# Tuning an antibody Fv against a GNAT family N-acetyltransferase

An arginine stands out on the helical face of this GNAT family N-acetyltransferase from Eubacteriales. It is the only positive side chain in a site otherwise dominated by acidic residues and leucines. All structures here were modeled, and the effects on binding are estimates that no experiment has checked.

Target sequence: MKIKKLTKKHTDDALTLCLDVFLQFEAPDYTEEGVEEFRNTLGNADFVKNLRLYGAFENDELAGVLATRDTNHISLFFVKAEYQRRGIGKRLFLHMLKDCDCKEFTVNSSPYAVEIYRHLGFNETDTEQTTNGIRYTPMKYSQ

Starting Fv: VH: EVQLQESGPSLVKPSQTLSLTCSVTGDSITRVRWSWIRKFPGNKLEYMGYISSSGSTKYHPSLKSRISITRDTSKNQYYLQLNSVTTEDTATYYCARGYLDYWGQGTSVTVSS VL: DIVLTQSPATLSVTPGDSVSLSCRASQSVRFFLHWYQQKSHESPRLLIKYAKKLQSGIPSRFSGSGSGTDFTLSINSVETEDFGMYFCQQDFQKLVTFGGGTKLEIK

The two are predicted to dock like this:
């Protein structure tokens, strides 16, 4: 398994993985309007161009993606179903931590992912909120 | 497993209203969007519109004045109504789930005098 | 509207040949391009989502490539069961549209 910062040529493959995993595991907790908003965000050129992307590869297959914007805000964090529960998410996170010299990181966690982020060391900074059909819980990690 | 089945008349006269039913099993019609698509003679596919999980609709602009998509959540069915049909509405009509991952068998509709 | 142009309209081949079917979009659809097969008297069957993602149960001889405006469906070593119509479809930020189709037929 190999983790690396992704280049522009990997971007659409990475975003496709994110969408697929979102639809499988997170979309059931959202309205259809929220699901459409997530799809539109991945299609938005300004959002995409400001992402820093990391990918985990297993046997040359992209297995997981972590993306940040604004240096220290996690915008996307997804692992393919068949590769889950193998520590790939944690390894992606730790690789990103080494690559960034930031002391704090933030995320707006889906309902599905809150416990996953808590196990990584994030703490909630507010209660669950809803914006444009997207449910999320703000969380923060401090080194 | 998800299954969709279209039903309705196979022959409709010009100027009448075409009414079709899609019966869904294995999923709820309030969970995601549900679509109607038609295939014309000559194999051209046209997306007609959808009804969303909230019950809102979106229609192909060329059909907007004539089309209505509705549902009955207690029967897990959704419906197509197409008003003022002409022979150009002759097609095979399909219902389909969400992002078109499951399709019904299709029902052939001829518009003829 | 986003227009999808498929070429060729008809492709006549012998089983065992490898083929490529083209879909060209009038404006970028990013990776929101999908491929369907429709055999005679059957409903459309989803083959490829998001340009490149092979769906479960679809033989590995099918593959998709491309991004933006130019997309290709490839079939490596066509089998007799592969003859039929192939459609591309986009669902980027506008109303869903389909290509005009490519008929894959036996030579």

Numbering runs sequentially along each chain. Binder residues are marked VH or VL, and unmarked residues belong to the target.

At the start, that arginine, Arg39, formed a salt bridge with VL Asp91 and lay against VL Phe32 and VH Tyr99. On one side, VH Arg33 paired with Glu32 and Glu36. On the other, VL Arg30, Lys52 and Lys53 paired with Asp12, Asp13 and Asp20, respectively. Each trial was compared with its parent, the best design up to that point.

## Trial 1: VH Ser53His

With VH Ser53His applied, binding was predicted to strengthen. The serine in CDR-H2 had made a backbone hydrogen bond to Glu32. Histidine instead rested on Pro28 and hydrogen-bonded to the backbone of Tyr30, so its longer reach may have helped. VH Ser52 also settled against Glu32, and VL Phe32 against Leu19. This became the parent.

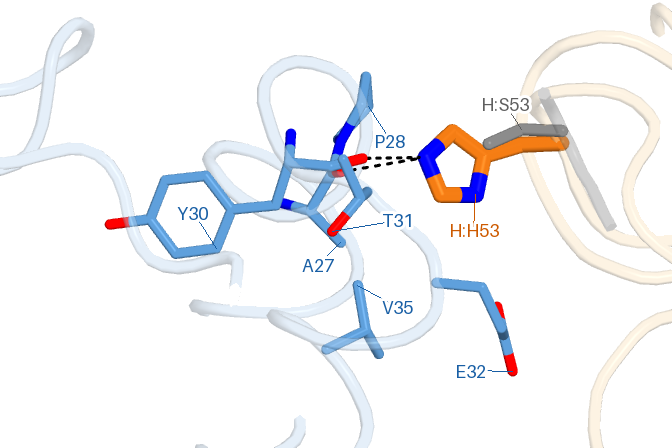
VH Ser53His near target Pro28, Tyr30 and Glu32, with the old side chain gray, the new one orange and target residues blue. The close-ups each come from a single predicted structure, whose polar contacts are dashed; a bond that most other predictions lack is treated as absent in the text.

## Trial 2: VH Arg31Phe/VL Tyr50Pro

For VH Arg31Phe/VL Tyr50Pro, predicted affinity was severely compromised. VL Tyr50 in CDR-L2 had covered Thr16 and Leu19 and hydrogen-bonded to Asp20. The Fv adopted a different pose, with the proline against Asp12, Asp13 and Thr16. VH position 31 was peripheral in both poses. Losing the tyrosine's ring and hydroxyl is a plausible cause, though it was not isolated.

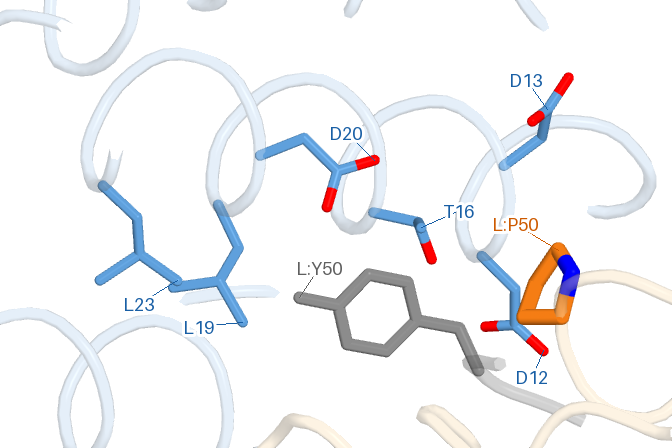
VL Tyr50Pro with target Asp12, Asp13, Thr16, Leu19 and Asp20.

## Trial 3: VH Arg33Leu/Ser56Asn

The VH Arg33Leu/Ser56Asn variant was predicted to bind far worse. No reliable complex emerged. VH Arg33 in CDR-H1 had bridged Glu32 and Glu36, whereas VH Ser56 only brushed Glu32. Leucine cannot pair with carboxylates, which makes it the likelier culprit.

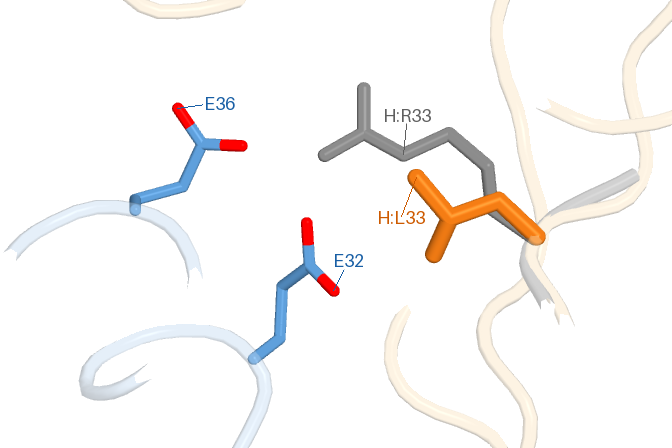
VH Arg33Leu, laid onto the parent's pose, beside target Glu32 and Glu36.

## Trial 4: VH Ile29Val/Ser52Asn

Introducing VH Ile29Val/Ser52Asn greatly impaired modeled binding. VH position 29 had no consistent target contact with either residue. VH Asn52 lost the serine's contact with Glu32, and a salt bridge between VL Lys49 and Asp20 disappeared. Altered loop shape is possible, but the contacts hardly explain so large a drop.

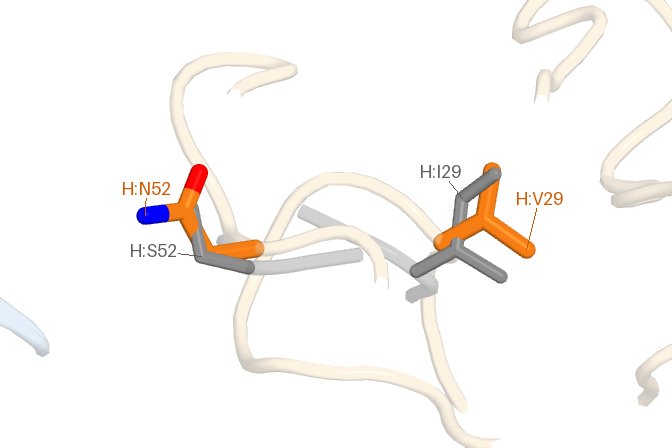
VH Ser52Asn and Ile29Val, with no target residue close enough to be drawn.

## Trial 5: VL Arg30Lys/Phe32Tyr

When VL Arg30Lys/Phe32Tyr was applied to CDR-L1, predicted binding weakened. The arginine had paired with Asp12 and hydrogen-bonded to the backbones of Leu42 and Gly43, while lysine merely grazed Gly43 and Asn44. Tyrosine kept the ring contacts with Leu19 and Arg39 and added a hydrogen bond to the Arg39 backbone, but VL Phe31 lost its packing. Positive charge alone may not replace arginine's broad array of hydrogen-bond donors.

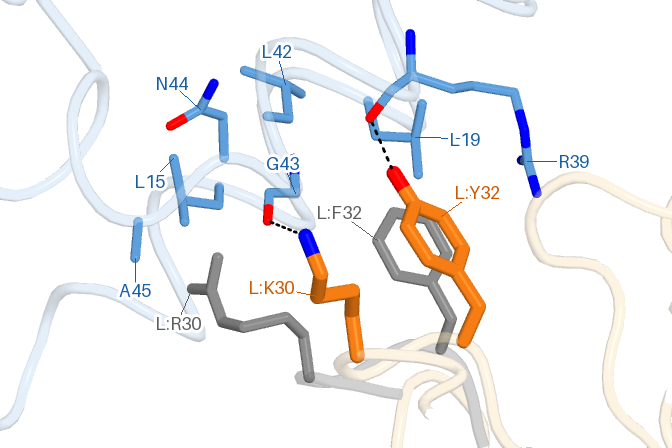
VL Arg30Lys/Phe32Tyr near target Leu19, Arg39, Leu42, Gly43 and Asn44.

## Trial 6: VL Phe31Leu

With VL Phe31Leu, computed affinity fell sharply. The phenylalanine had lain across Asp12, Leu15 and Thr16, whereas leucine only skimmed Asp12 and Leu42. Neighboring VL Arg30 also lost its hydrogen bond to Leu42. This single change suggests that the patch needs the ring's size and shape as well as its hydrophobicity.

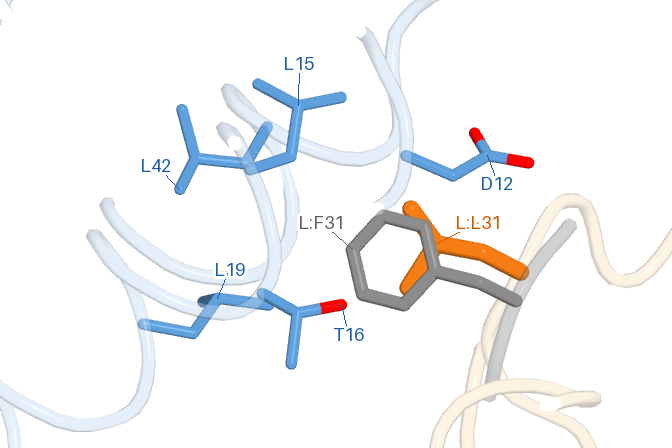
VL Phe31Leu with target Asp12, Leu15, Thr16 and Leu42.

## Trial 7: VL Arg30Leu/Phe32Glu

The VL Arg30Leu/Phe32Glu variant was expected to bind much more weakly. In a shifted pose, the leucine sat against Asp12, Leu15, Thr16 and Leu19, and the glutamate formed a salt bridge with Arg39. These attractive-looking contacts apparently could not make up for the lost arginine network and aromatic ring. VH Tyr50 and Ser52 also let go of Glu32.

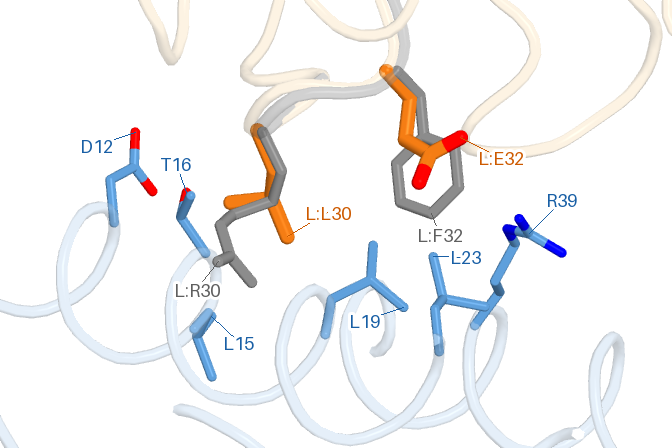
VL Arg30Leu/Phe32Glu with target Asp12, Leu15, Thr16, Leu19 and Arg39.

## Trial 8: VH Trp34Ser/VL Lys53Leu

Once introduced, VH Trp34Ser/VL Lys53Leu improved predicted binding. VL Lys53 had no lasting contact in the parent, despite its salt bridge in the starting design. Leucine nestled against Thr16 and Asp20, perhaps fitting the helix better than a flexible lysine.

VH position 34 stayed off the target, but an indirect contribution is possible. Glu32 gained contacts with VH Arg33 and His53 while losing those with VH Tyr50 and Ser52. Both changes were carried forward.

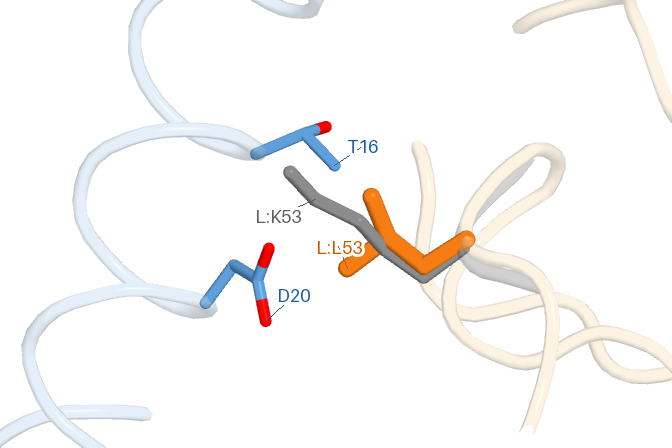
VL Lys53Leu beside target Thr16 and Asp20.

## Trial 9: VH Val32Asp/VL Phe92Ser

Applying VH Val32Asp/VL Phe92Ser weakened modeled binding greatly. VL Phe92 in CDR-L3 had rested on Gly43, where the absence of a side chain lets a ring approach the backbone. Serine lost that contact. VH Val32 had been just within reach of Glu32, and aspartate made no stable contact, possibly through charge repulsion. Either change could have been responsible.

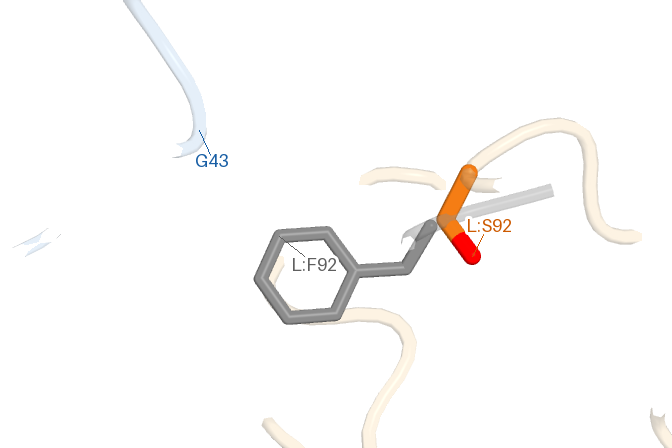
VL Phe92Ser beside target Gly43.

## Trial 10: VH Ser52Ala

For VH Ser52Ala, predicted affinity was reduced. The serine's faint contact with Glu32 vanished, which explains little. Its small polar side chain may support CDR-H2, an idea also consistent with the earlier asparagine variant.

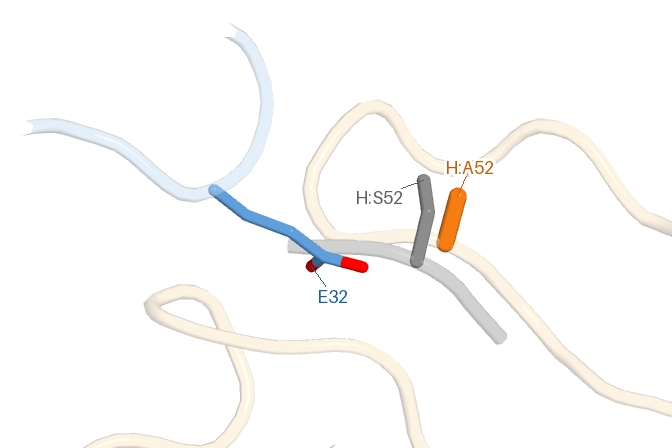
VH Ser52Ala near target Glu32.

## Trial 11: VL Phe32Val

The VL Phe32Val variant was predicted to bind far worse. The model could not place it with confidence. Phenylalanine had spanned Arg39 and Gly43, and short, branched valine probably could not cover that surface. No second change clouded this result.

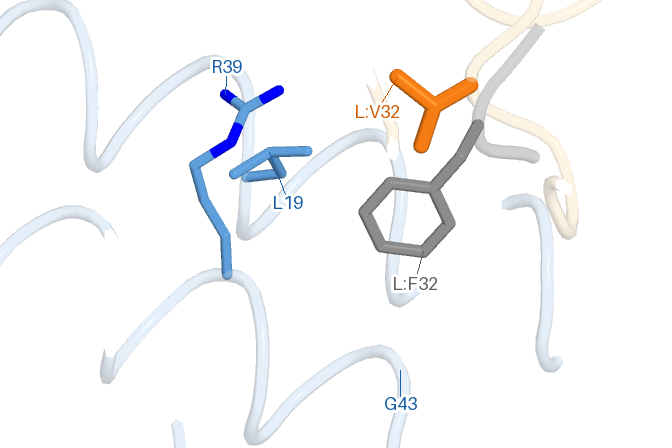
VL Phe32Val with target Leu19, Arg39 and Gly43.

## Trial 12: VH Arg31Gln/VL Phe31Trp

In this Fv, VH Arg31Gln/VL Phe31Trp severely impaired predicted binding. No dependable pose was found. VH Arg31 had only grazed Glu32, while VL Phe31 had fitted against Asp12, Leu15, Thr16 and Leu42. Tryptophan may be too bulky there, although a cost from losing the arginine cannot be excluded.

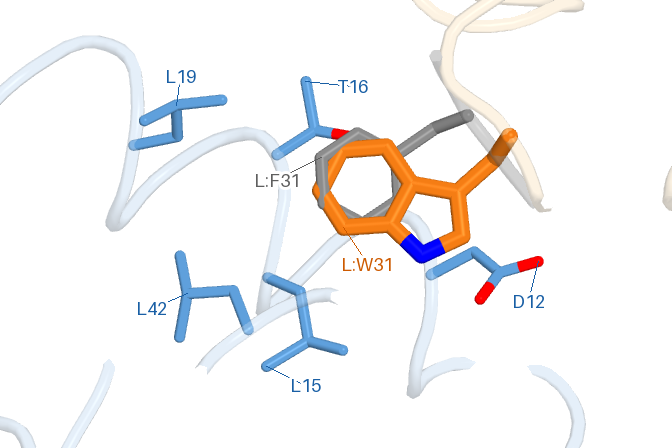
VL Phe31Trp with target Asp12, Leu15, Thr16 and Leu42.

## Trial 13: VH Ser52Val/VL Tyr50Arg

With VH Ser52Val/VL Tyr50Arg applied, binding was expected to weaken drastically. The pose again became uncertain. Arginine replaced a ring that had covered Leu19 and could have brought positive charge near Arg39. Valine removed the VH Ser52 hydroxyl, already implicated by the alanine trial, so both may have contributed.

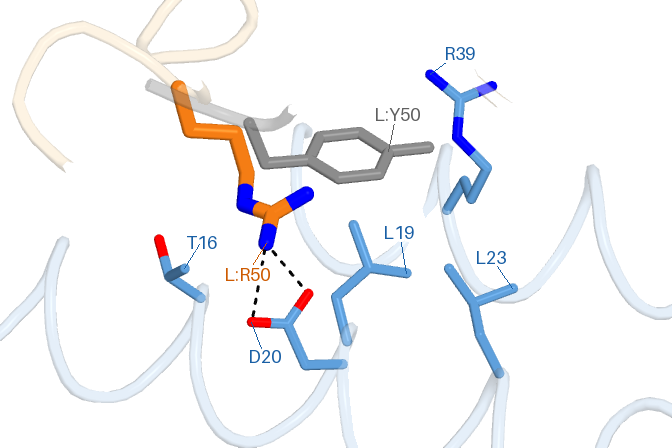
VL Tyr50Arg with target Leu19, Asp20 and Arg39.

## Trial 14: VH Arg33Leu/VL Phe32Leu

For VH Arg33Leu/VL Phe32Leu, computed affinity was badly compromised. No convincing complex formed. The pair removed both the charge partner of Glu32 and Glu36 and the ring over Arg39 and Gly43, so it could not show whether leucine alone would serve at VL position 32.

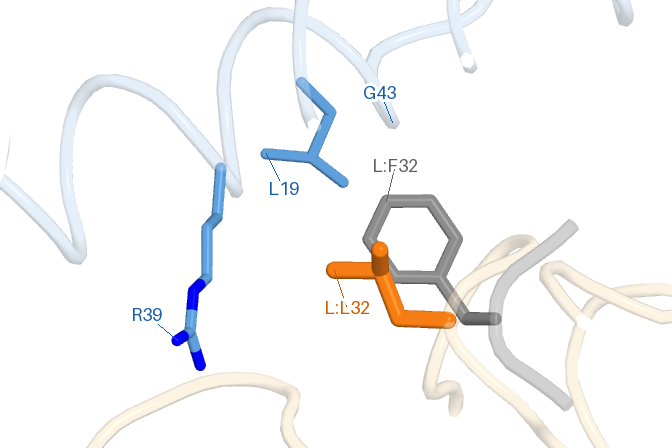
VL Phe32Leu with target Leu19, Arg39 and Gly43.

## Trial 15: VH Tyr99Gln

The VH Tyr99Gln variant was predicted to bind worse. The CDR-H3 tyrosine had leaned on Arg39, whereas glutamine made only glancing contact with Glu36 and Arg39. VH Arg33 and His53 also lost contacts with Glu32. The ring may therefore have steadied VH on the helix.

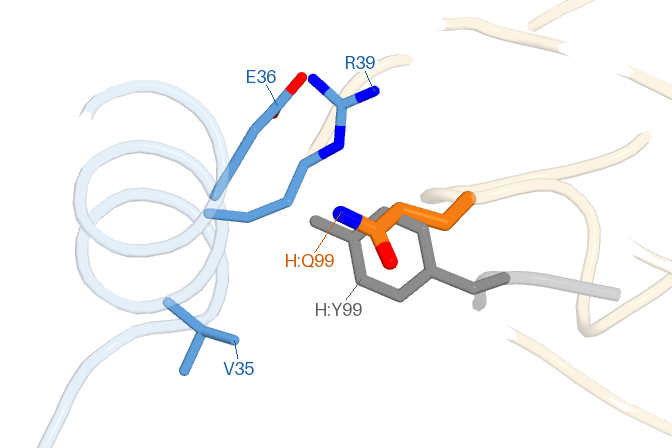
VH Tyr99Gln with target Val35, Glu36 and Arg39.

## Trial 16: VH His53Ser/VL Leu95Pro

When introduced together, VH His53Ser/VL Leu95Pro improved modeled binding. By now, the histidine lay against Glu32 and Glu33, with a backbone hydrogen bond to Glu32. The restored serine kept that bond and added another to Glu32. VL position 95 made no regular target contact with either residue, though proline may have stiffened CDR-L3. Both changes were kept, with the credit unresolved. Since histidine had been favored in trial 1, the preference at VH position 53 may depend on its surroundings.

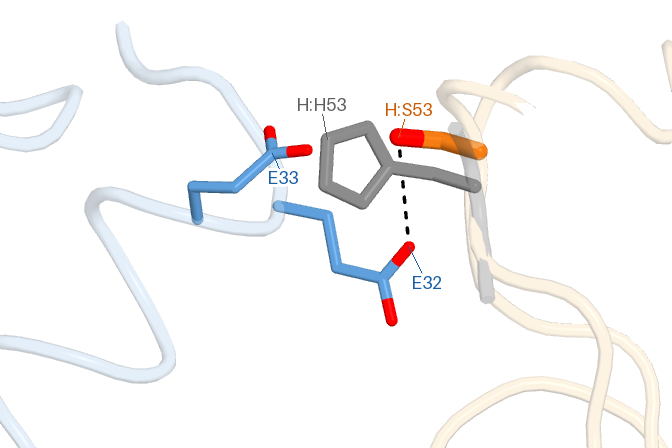
VH His53Ser with target Glu32 and Glu33.

## The resulting design

The trial 16 design was the best overall, with a confidently modeled interface and far better predicted binding than the start. Its net changes were VH Trp34Ser/VL Lys53Leu/VL Leu95Pro.

Final Fv: VH: EVQLQESGPSLVKPSQTLSLTCSVTGDSITRVRSSWIRKFPGNKLEYMGYISSSGSTKYHPSLKSRISITRDTSKNQYYLQLNSVTTEDTATYYCARGYLDYWGQGTSVTVSS VL: DIVLTQSPATLSVTPGDSVSLSCRASQSVRFFLHWYQQKSHESPRLLIKYAKLLQSGIPSRFSGSGSGTDFTLSINSVETEDFGMYFCQQDFQKPVTFGGGTKLEIK

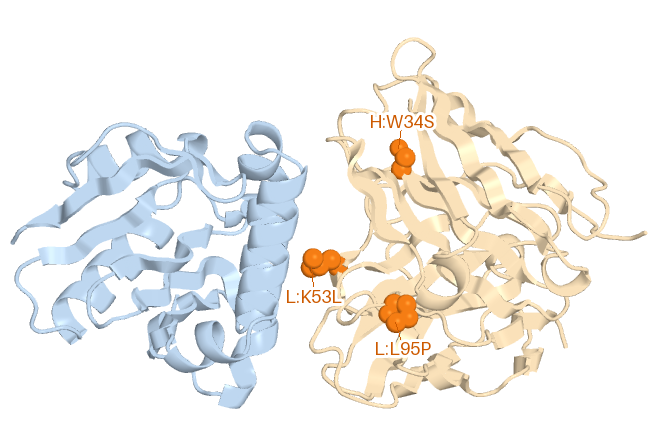
The whole final complex, with the target pale blue, the binder pale orange and side chains that differ from the start as orange spheres.

## What this target wants

The predictions favor aromatic rings around Arg39, supplied by VL Phe32 and VH Tyr99, and phenylalanine at VL position 31 over Asp12, Leu15 and Thr16. Single changes support all three. VL Asp91 supplied the counter-charge to Arg39 but was never varied.

Evidence from paired changes favors arginines at both flanks: VH Arg33 for Glu32 and Glu36, and VL Arg30 for Asp12 and the Leu42 backbone. It also favors VL Tyr50 over Leu19, VL Phe92 over Gly43 and VL Leu53 against Thr16 and Asp20. Near Glu32, serine was preferred at VH position 52, while either serine or histidine could serve at VH position 53.

The models argue against shrinking the contact rings, replacing the flanking arginines or trading an aromatic contact for an extra salt bridge.